The endoribonuclease YbeY from Succinivibrionaceae poses a problem of mixed chemistry. The site addressed here sets aromatic and aliphatic side chains among carboxylates and exposed backbone groups, so a partner must cover nonpolar surface while satisfying the polar groups it takes out of water. The partner is a 70-residue minibinder, followed through a ranked series of variants, each compared with the incumbent, the best design so far. All structures and outcomes are computed, and none has been tested by experiment.

Target sequence: MQVTIDLQLAAADNSGLPSIEQMQHWAEEALRTAGWTKDSEITVRFVEAFEIQDLNREYRNIDKPTNILSFPFEYPEALFDPESAEEMEGLDTSLLGDLVICKEVLVREAAEQHKTLEEHCAHLIVHGCLHLLGYDHIEDDEAEEMEGLETQILTGMGYADPYLAEKE

Starting binder: QFHPEYPEIKAPKDFVATRKKLMVEILKENGFDVSDENSELKIFPLKDGTFVDVLISNGRQYVDLIYKIQ

Predicted complex (target, then binder):
Amino acid sequence: MQVTIDLQLAAADNSGLPSIEQMQHWAEEALRTAGWTKDSEITVRFVEAFEIQDLNREYRNIDKPTNILSFPFEYPEALFDPESAEEMEGLDTSLLGDLVICKEVLVREAAEQHKTLEEHCAHLIVHGCLHLLGYDHIEDDEAEEMEGLETQILTGMGYADPYLAEKE
Amino acid sequence: QFHPEYPEIKAPKDFVATRKKLMVEILKENGFDVSDENSELKIFPLKDGTFVDVLISNGRQYVDLIYKIQ
């Protein structure tokens, strides 16, 4: 299975970011490990704090920046054709959705956690991809499953366990 | 036809434009007569904390996407 990344560089300083090929690899490993077999398209947009803060306020009622927001493209199982008043089969699409990442928060968190920018970006993209597939980490059992999968994906690619500090 | 219970959210223009462009592209590939120039995307919250994207083209509603944000 192949992932296509639509990369949008909308931060003022986009230096030091991983390559689009690295992001494709991270997304492919995440989707494959989660059992996803369809070729997929994902938008990855790097933004300033003000843009992600606006999104966080409008969607989540939290008026502050965050590191990543995930916006699935979910279609109904059936479509209603307004012209014919007939129910139709749903859309056949490879589009999974959008990941919006704050460049400033990404850099700050990597420094605070003693990670390279590559390592932290890999974690955020893997994390975001699992959200696009419908994983959640609000309840304890969901969080353990999702975090366990993130650890499996990232360590399988040779990165450190992103949750190691919480275990020690 | 979607009838909103809550006001339209005001997401950043570039974000909305990206979602609209992709939705129009997928609809065109599936045989719908829509274009980016004659379409508008509106986003509404739902009572259960989900969101719906509504594409409006030539005064008609075409597709509703219901999703959760993380």
């Amino acid at each position: 299975m192949q992932v296509t990344i639509d990369l949008q560089l909308a931060a003022a300083d986009n230096s030091g970011l991983p390559s689009i090929e690295q992001m494709q690899h991270w997304a492919e490993e995440a989707l494959r490990t989660a059992g996803w077999t369809k070729d997929s398209e994902i938008t990855v947009r790097f933004v300033e704090a003000f843009e992600i803060q606006d999104l966080n306020r409008e969607y989540r009622n939290i008026d502050k920046p965050t590191n990543i927001l995930s916006f699935p493209f979910e279609y109904p199982e059936a479509l209603f054709d307004p012209e014919s008043a007939e129910e139709m089969e749903g859309l056949d699409t490879s589009l999974l959705g959008d990941l919006v990442i704050c460049k400033e928060v990404l850099v700050r968190e990597a420094a605070e956690q003693h990670k390279t920018l590559e390592e932290h970006c890999a974690h955020l993209i893997v994390h975001g991809c699992l959200h696009l597939l419908g994983y959640d980490h609000i309840e304890d059992d969901e969080a353990e499953e999702m975090e366990g999968l993130e650890t499996q994906i990232l360590t399988g690619m040779g990165y450190a366990d992103p949750y190691l500090a919480e275990k020690e | 036809q979607f009838h909103p219970e809550y006001p339209e959210i005001k997401a950043p223009k570039d974000f909305v434009a990206t979602r609209k462009k992709l939705m129009v592209e997928i609809l065109k590939e599936n045989g719908f007569d829509v274009s980016d120039e004659n379409s508008e995307l509106k986003i509404f919250p739902l009572k259960d904390g989900t969101f719906v994207d509504v594409l409006i083209s030539n005064g008609r509603q075409y597709v509703d996407l219901i999703y959760k944000i993380q």

## Step 1: R19M

In silico, R19M should sharply lower affinity for the target. From the binder's first helix, R19 forms a salt bridge with target D98 and hydrogen bonds to the backbone of target F71 and P72. Methionine has much of arginine's length but neither its charge nor its donors, which probably explains why the variant finds no reliable binding mode.

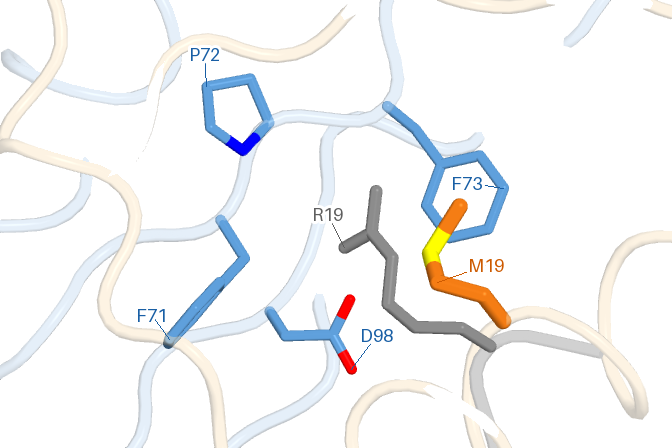
R19M laid onto the earlier pose near target F71, P72, F73 and D98, with the old side chain gray, the new one orange and target residues blue. Throughout, dashed lines are the polar contacts of just the one model drawn; the text follows the consensus of the predictions, so the two can differ.

## Step 2: L27A

Against the target, L27A is predicted to make a far worse binder. L27, on the same helix, has no stable contact with the target, yet the alanine variant cannot be placed with confidence. Direct contacts do not explain this; the leucine may support the binder's own fold.

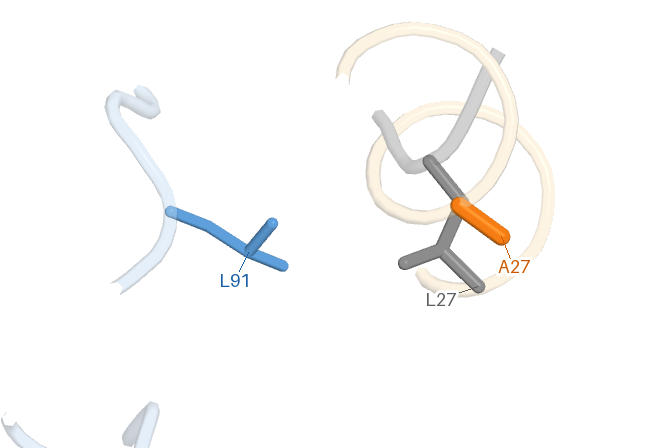
L27A superimposed on the earlier pose, beside target L91.

## Step 3: R19L

After R19L, the binder is expected to hold the target far more loosely than the incumbent does. Leucine cannot reproduce arginine's bonds to target D98, F71 and P72, and no dependable complex emerges. With two nonpolar replacements faring alike, the position appears to need polar chemistry.

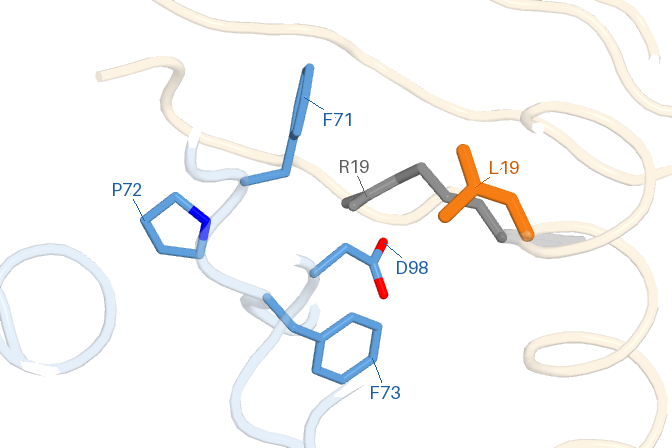
R19L with target F71, P72, F73 and D98.

## Step 4: I69V

In silico, I69V should raise affinity, and it is carried forward. Near the binder's C-terminus, I69 rests against target Y59, R60 and F71. Valine keeps these partners and adds target L69, while binder L27 gains contact with target M88. One methylene smaller but still branched and nonpolar, valine may let the tail settle more comfortably.

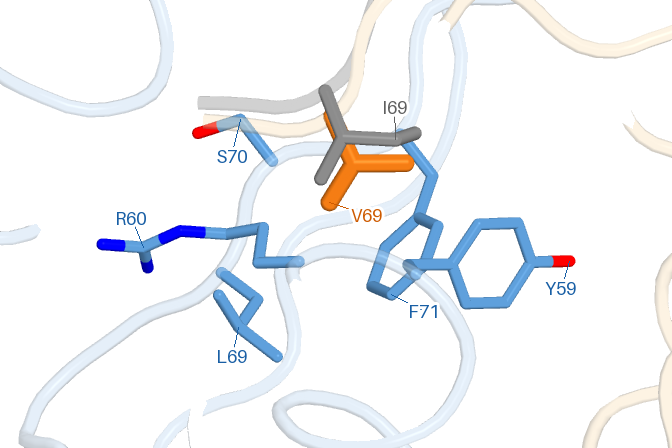
I69V among target Y59, R60, L69, S70 and F71.

## Step 5: Y67W

Y67W makes for a much worse predicted binder. In the binder's tail, Y67 hydrogen bonds to target Y59 and lies against both that ring and target P72. With tryptophan, the binding mode becomes uncertain. The indole is bulkier and lacks the hydroxyl, so either crowding or the lost bond could be responsible.

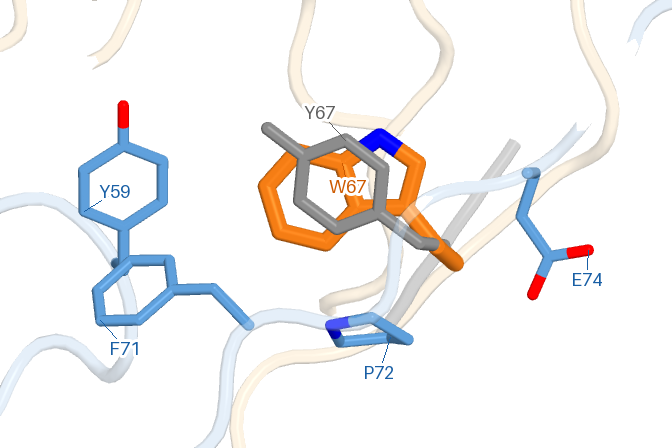
Y67W with target Y59, F71, P72 and E74.

## Step 6: F51Q

After F51Q, the modelled grip on the target is far looser than the incumbent's. F51, on the binder's second strand, leans on target Y59, whereas the glutamine variant has no well-defined placement. A flexible, polar amide is presumably a poor substitute for a ring against the target's tyrosine.

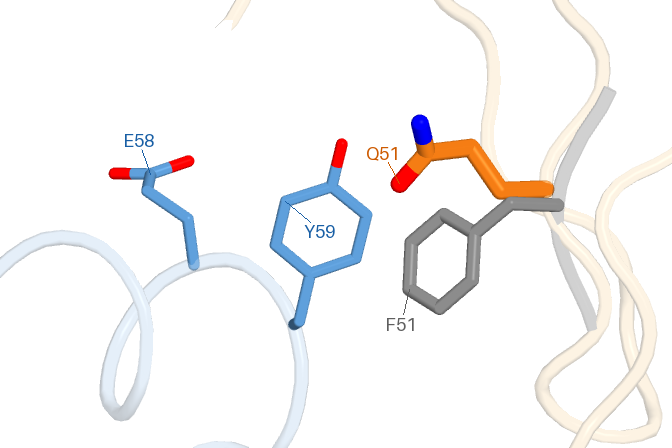
F51Q overlaid on the earlier pose, next to target E58 and Y59.

## Step 7: D64A

In silico, D64A should leave affinity about the same, so the incumbent stays. On the binder's third strand, D64 contacts target Y75; alanine only grazes target E74, Y75 and P76. Binder N30 gains a hydrogen bond to the backbone of target D92, while binder L27 and V69 lose target M88 and R60, respectively. These changes may offset one another, or the carboxylate may simply contribute little.

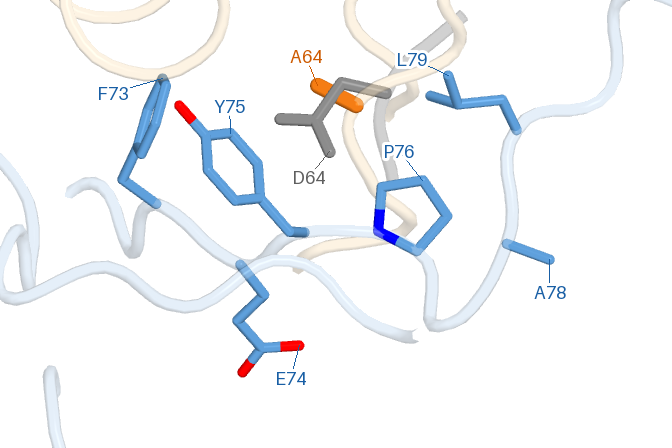
D64A near target F73, E74, Y75, P76, A78 and L79.

## Step 8: F15Y

Against the target, F15Y is computed to give a far worse binder. F15 projects from the binder's first helix into a nonpolar cluster of target L55, Y59, F71 and V100. Tyrosine keeps no lasting contact and the pose shifts, separating binder P12, D14 and I26 from target E51, R45 and T93, respectively. The likely cause is a hydroxyl for which the cluster offers no room or no partner.

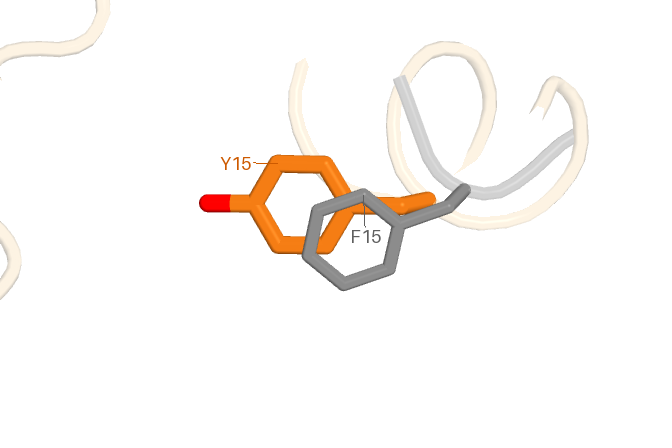
F15Y, with the old binder laid onto the new pose.

## Step 9: L22Y

After L22Y, the binder is predicted to hold the target far more tightly, and this variant becomes the incumbent. On the first helix, L22 touches target L95. Tyrosine preserves that contact and adds a hydrogen bond to target D6, plausibly because it is long enough to span from nonpolar surface to a carboxylate. Elsewhere, binder L65 trades target F73 for E77, and binder V69 loses target R60.

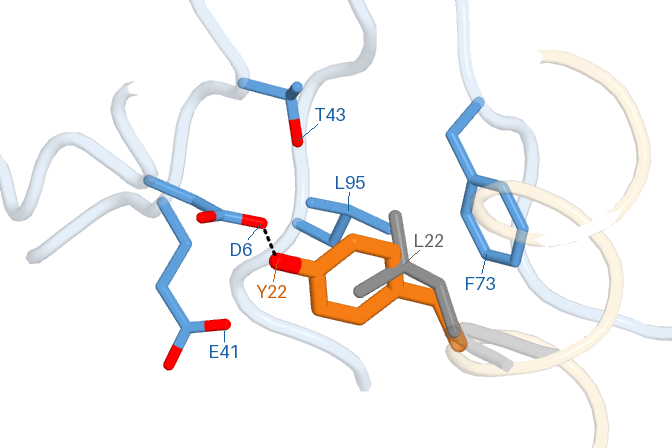
L22Y with target D6, E41, T43, F73 and L95.

## Step 10: F51Y

In silico, F51Y should lower affinity steeply. Like phenylalanine, the binder's new tyrosine lies against target Y59, and it even adds a hydrogen bond to that residue's backbone. The contacts do not account for the loss, although stripping water from a hydroxyl can cost more than a new bond repays.

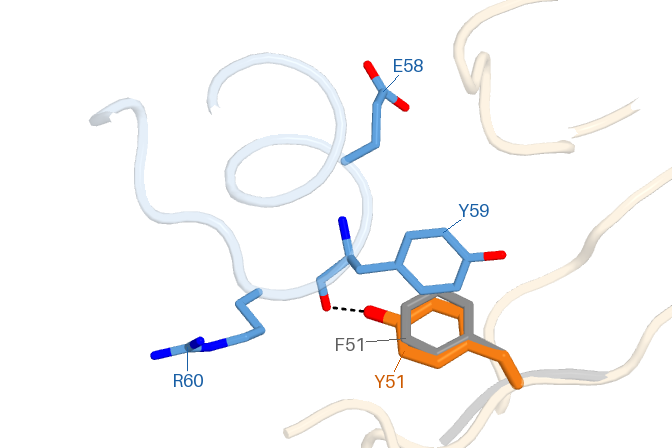
F51Y beside target E58, Y59 and R60.

## Step 11: Q1M

Q1M is expected to make a much worse binder. The binder's N-terminal glutamine only brushes target F80, yet with methionine there the complex is no longer modelled reliably. So marginal a contact leaves the size of the effect unexplained.

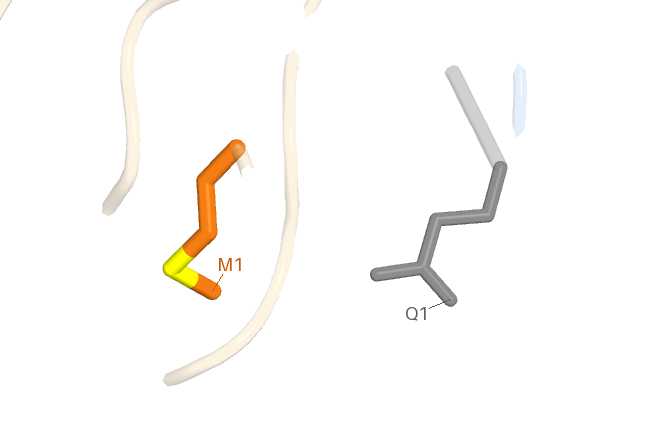
Q1M laid onto the earlier pose, with no target residue close enough to draw.

## Step 12: I43E

After I43E, the predicted hold is far weaker than the incumbent's. I43, on the binder's first strand, is part of the nonpolar cover over target Y59. The glutamate variant finds no convincing pose, probably because burying a charge against this ring is costly.

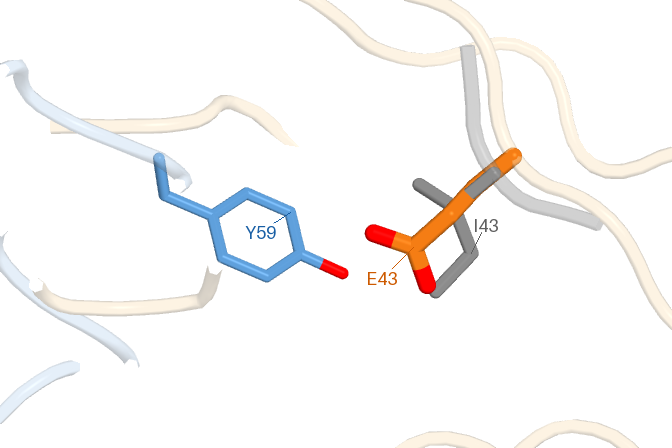
I43E superimposed on the earlier pose, facing target Y59.

## Step 13: K68L

In silico, K68L should greatly reduce affinity. K68, in the binder's tail, forms a salt bridge with target D136. Leucine cannot pair with a carboxylate, and the variant lacks a trustworthy placement, which suggests that the charge pair helps anchor the tail.

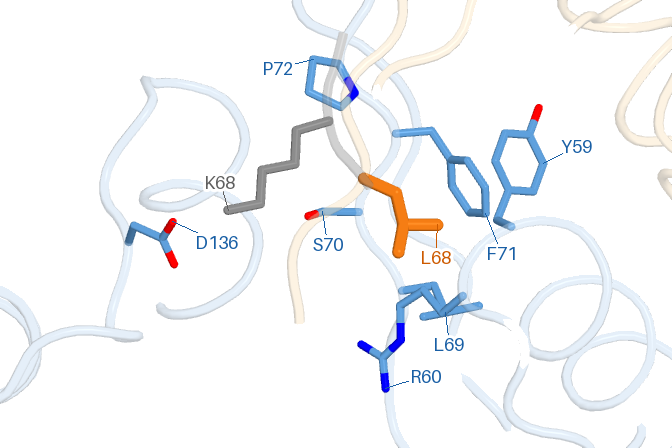
K68L overlaid on the earlier pose, with target Y59, R60, L69, S70, F71, P72 and D136.

## Step 14: I9L

Against the target, I9L makes for a far worse binder in the model. In the binder's N-terminal loop, I9 contacts target E58 and Y59, while leucine retains only Y59. Since the two side chains are isomers, the penalty seems to come from shape, specifically where the chain branches.

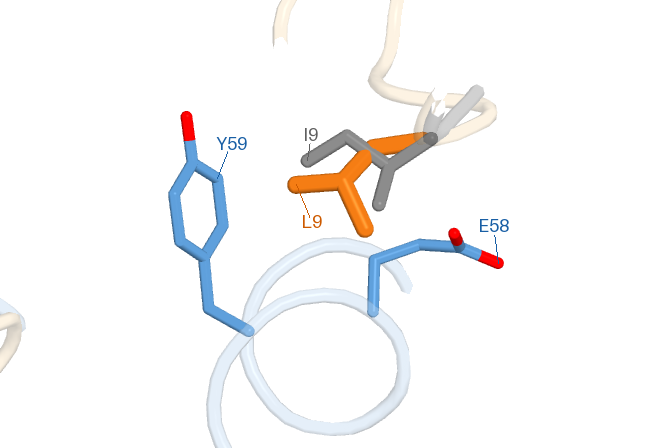
I9L next to target E58 and Y59.

## Step 15: Q70L

After Q70L, the binder is expected to hold on more loosely than the incumbent does. Its last residue, Q70, pairs backbone to backbone with target S70, rests on target H131 and hydrogen bonds to target D136. Leucine keeps the pairing and the H131 contact, but loses a further bond to S70 and merely touches D136. Binder R60 also loses its salt bridge to target D81, and binder L65 its contact with target E77. An amide appears better suited to this polar corner.

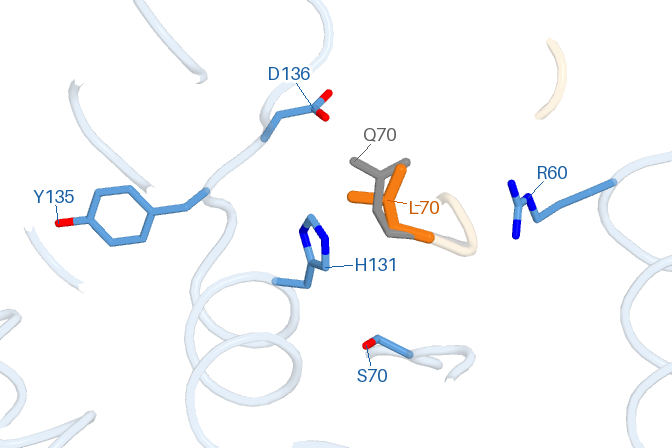
Q70L among target R60, S70, H131, Y135 and D136.

## Step 16: E25R

In silico, E25R should raise affinity, and it joins the incumbent. On the binder's first helix, E25 has no persistent target contact, whereas arginine forms a salt bridge with target E41. Reversing the charge plausibly turns an unfavorable neighbor into a partner. Binder L65 also gains a backbone hydrogen bond with target Y75, while binder I26 loses target T93.

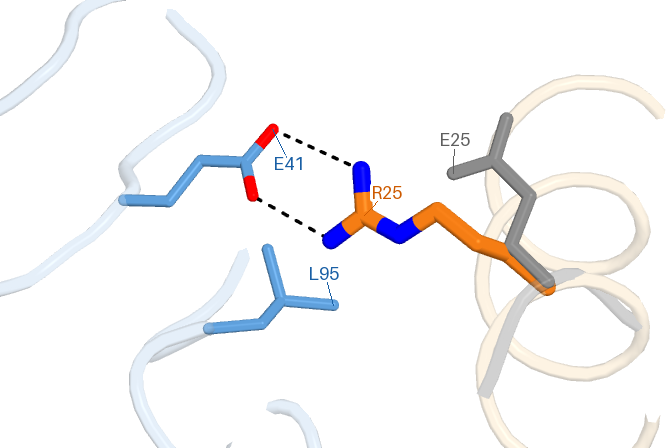
E25R with target E41 and L95.

## Step 17: I66P

I66P makes for a better predicted binder and is retained. At this position in the binder's tail, isoleucine and proline alike only skim target E74, so the contacts offer no explanation. Proline restricts the backbone and may hold the tail nearer its bound shape.

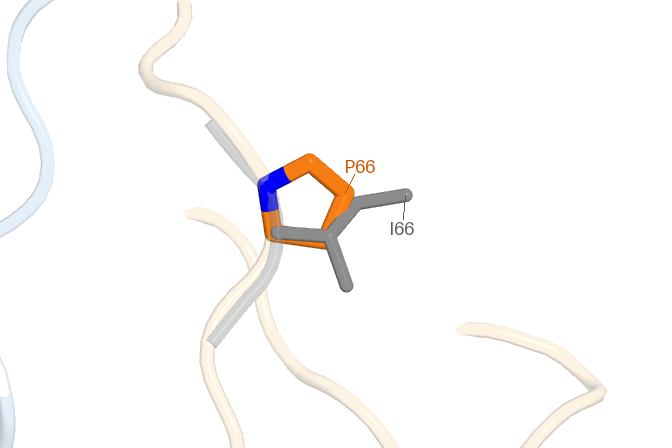
I66P, with no target residue near enough to show.

## Step 18: Y62F

After Y62F, the binder is predicted to hold on about as tightly as the incumbent, which stays. On the third strand, Y62 makes glancing contact with target A78, and phenylalanine has no consistent partner. Binder I26 gains target L79 as binder P12 loses target D54. The hydroxyl seems to matter little at this edge.

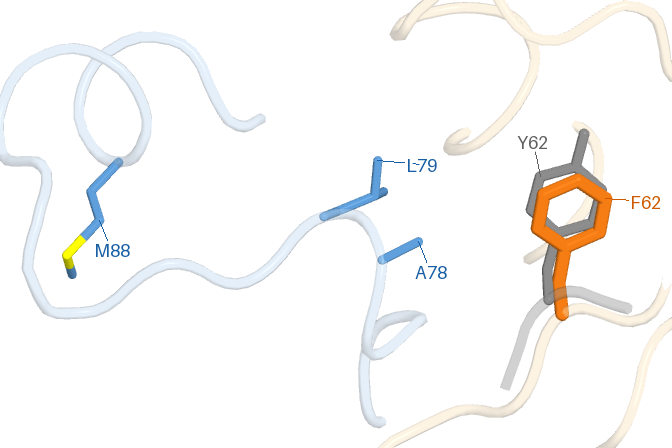
Y62F near target A78, L79 and M88.

## What the site asks of a binder

The best design of the series carries L22Y, E25R, I66P and I69V. It ranks far above the start, and its interface is predicted with confidence.

Final binder: QFHPEYPEIKAPKDFVATRKKYMVRILKENGFDVSDENSELKIFPLKDGTFVDVLISNGRQYVDLPYKVQ

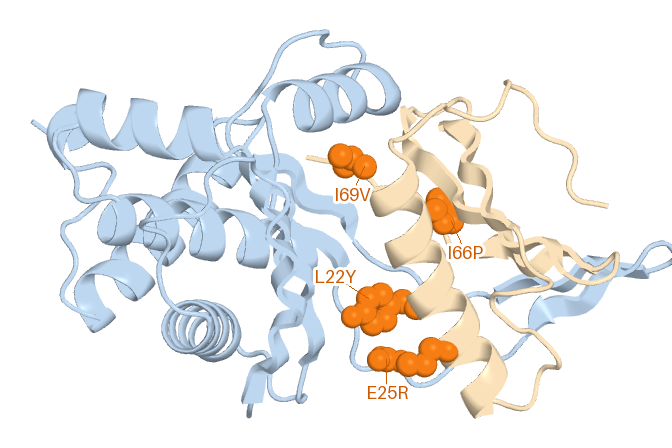
The final complex, with the target pale blue, the binder pale orange and the side chains that differ from the start as orange spheres.

The predictions favor a closely fitted, largely nonpolar enclosure around target Y59, built from binder I9, F15, I43, F51, Y67 and V69. They prefer phenylalanine at 15 and 51, tyrosine at 67, and beta-branched aliphatic residues at 9, 43 and 69, with valine ahead of isoleucine at 69. Added hydroxyls, an amide, a charge or a larger ring all fare badly where tried in this group.

Around that core, the predictions favor side chains that answer the target's carboxylates: binder R19 for target D98, Y22 for target D6, R25 for target E41, and K68 and Q70 for target D136. Nonpolar replacements at binder positions 19, 68 and 70 are best avoided. Positions 62 and 64 tolerate the mutations tried, but sparse contact does not guarantee such freedom: the models prefer proline at 66 and heavily penalize Q1M and L27A, although none of these positions makes more than slight contact when tested.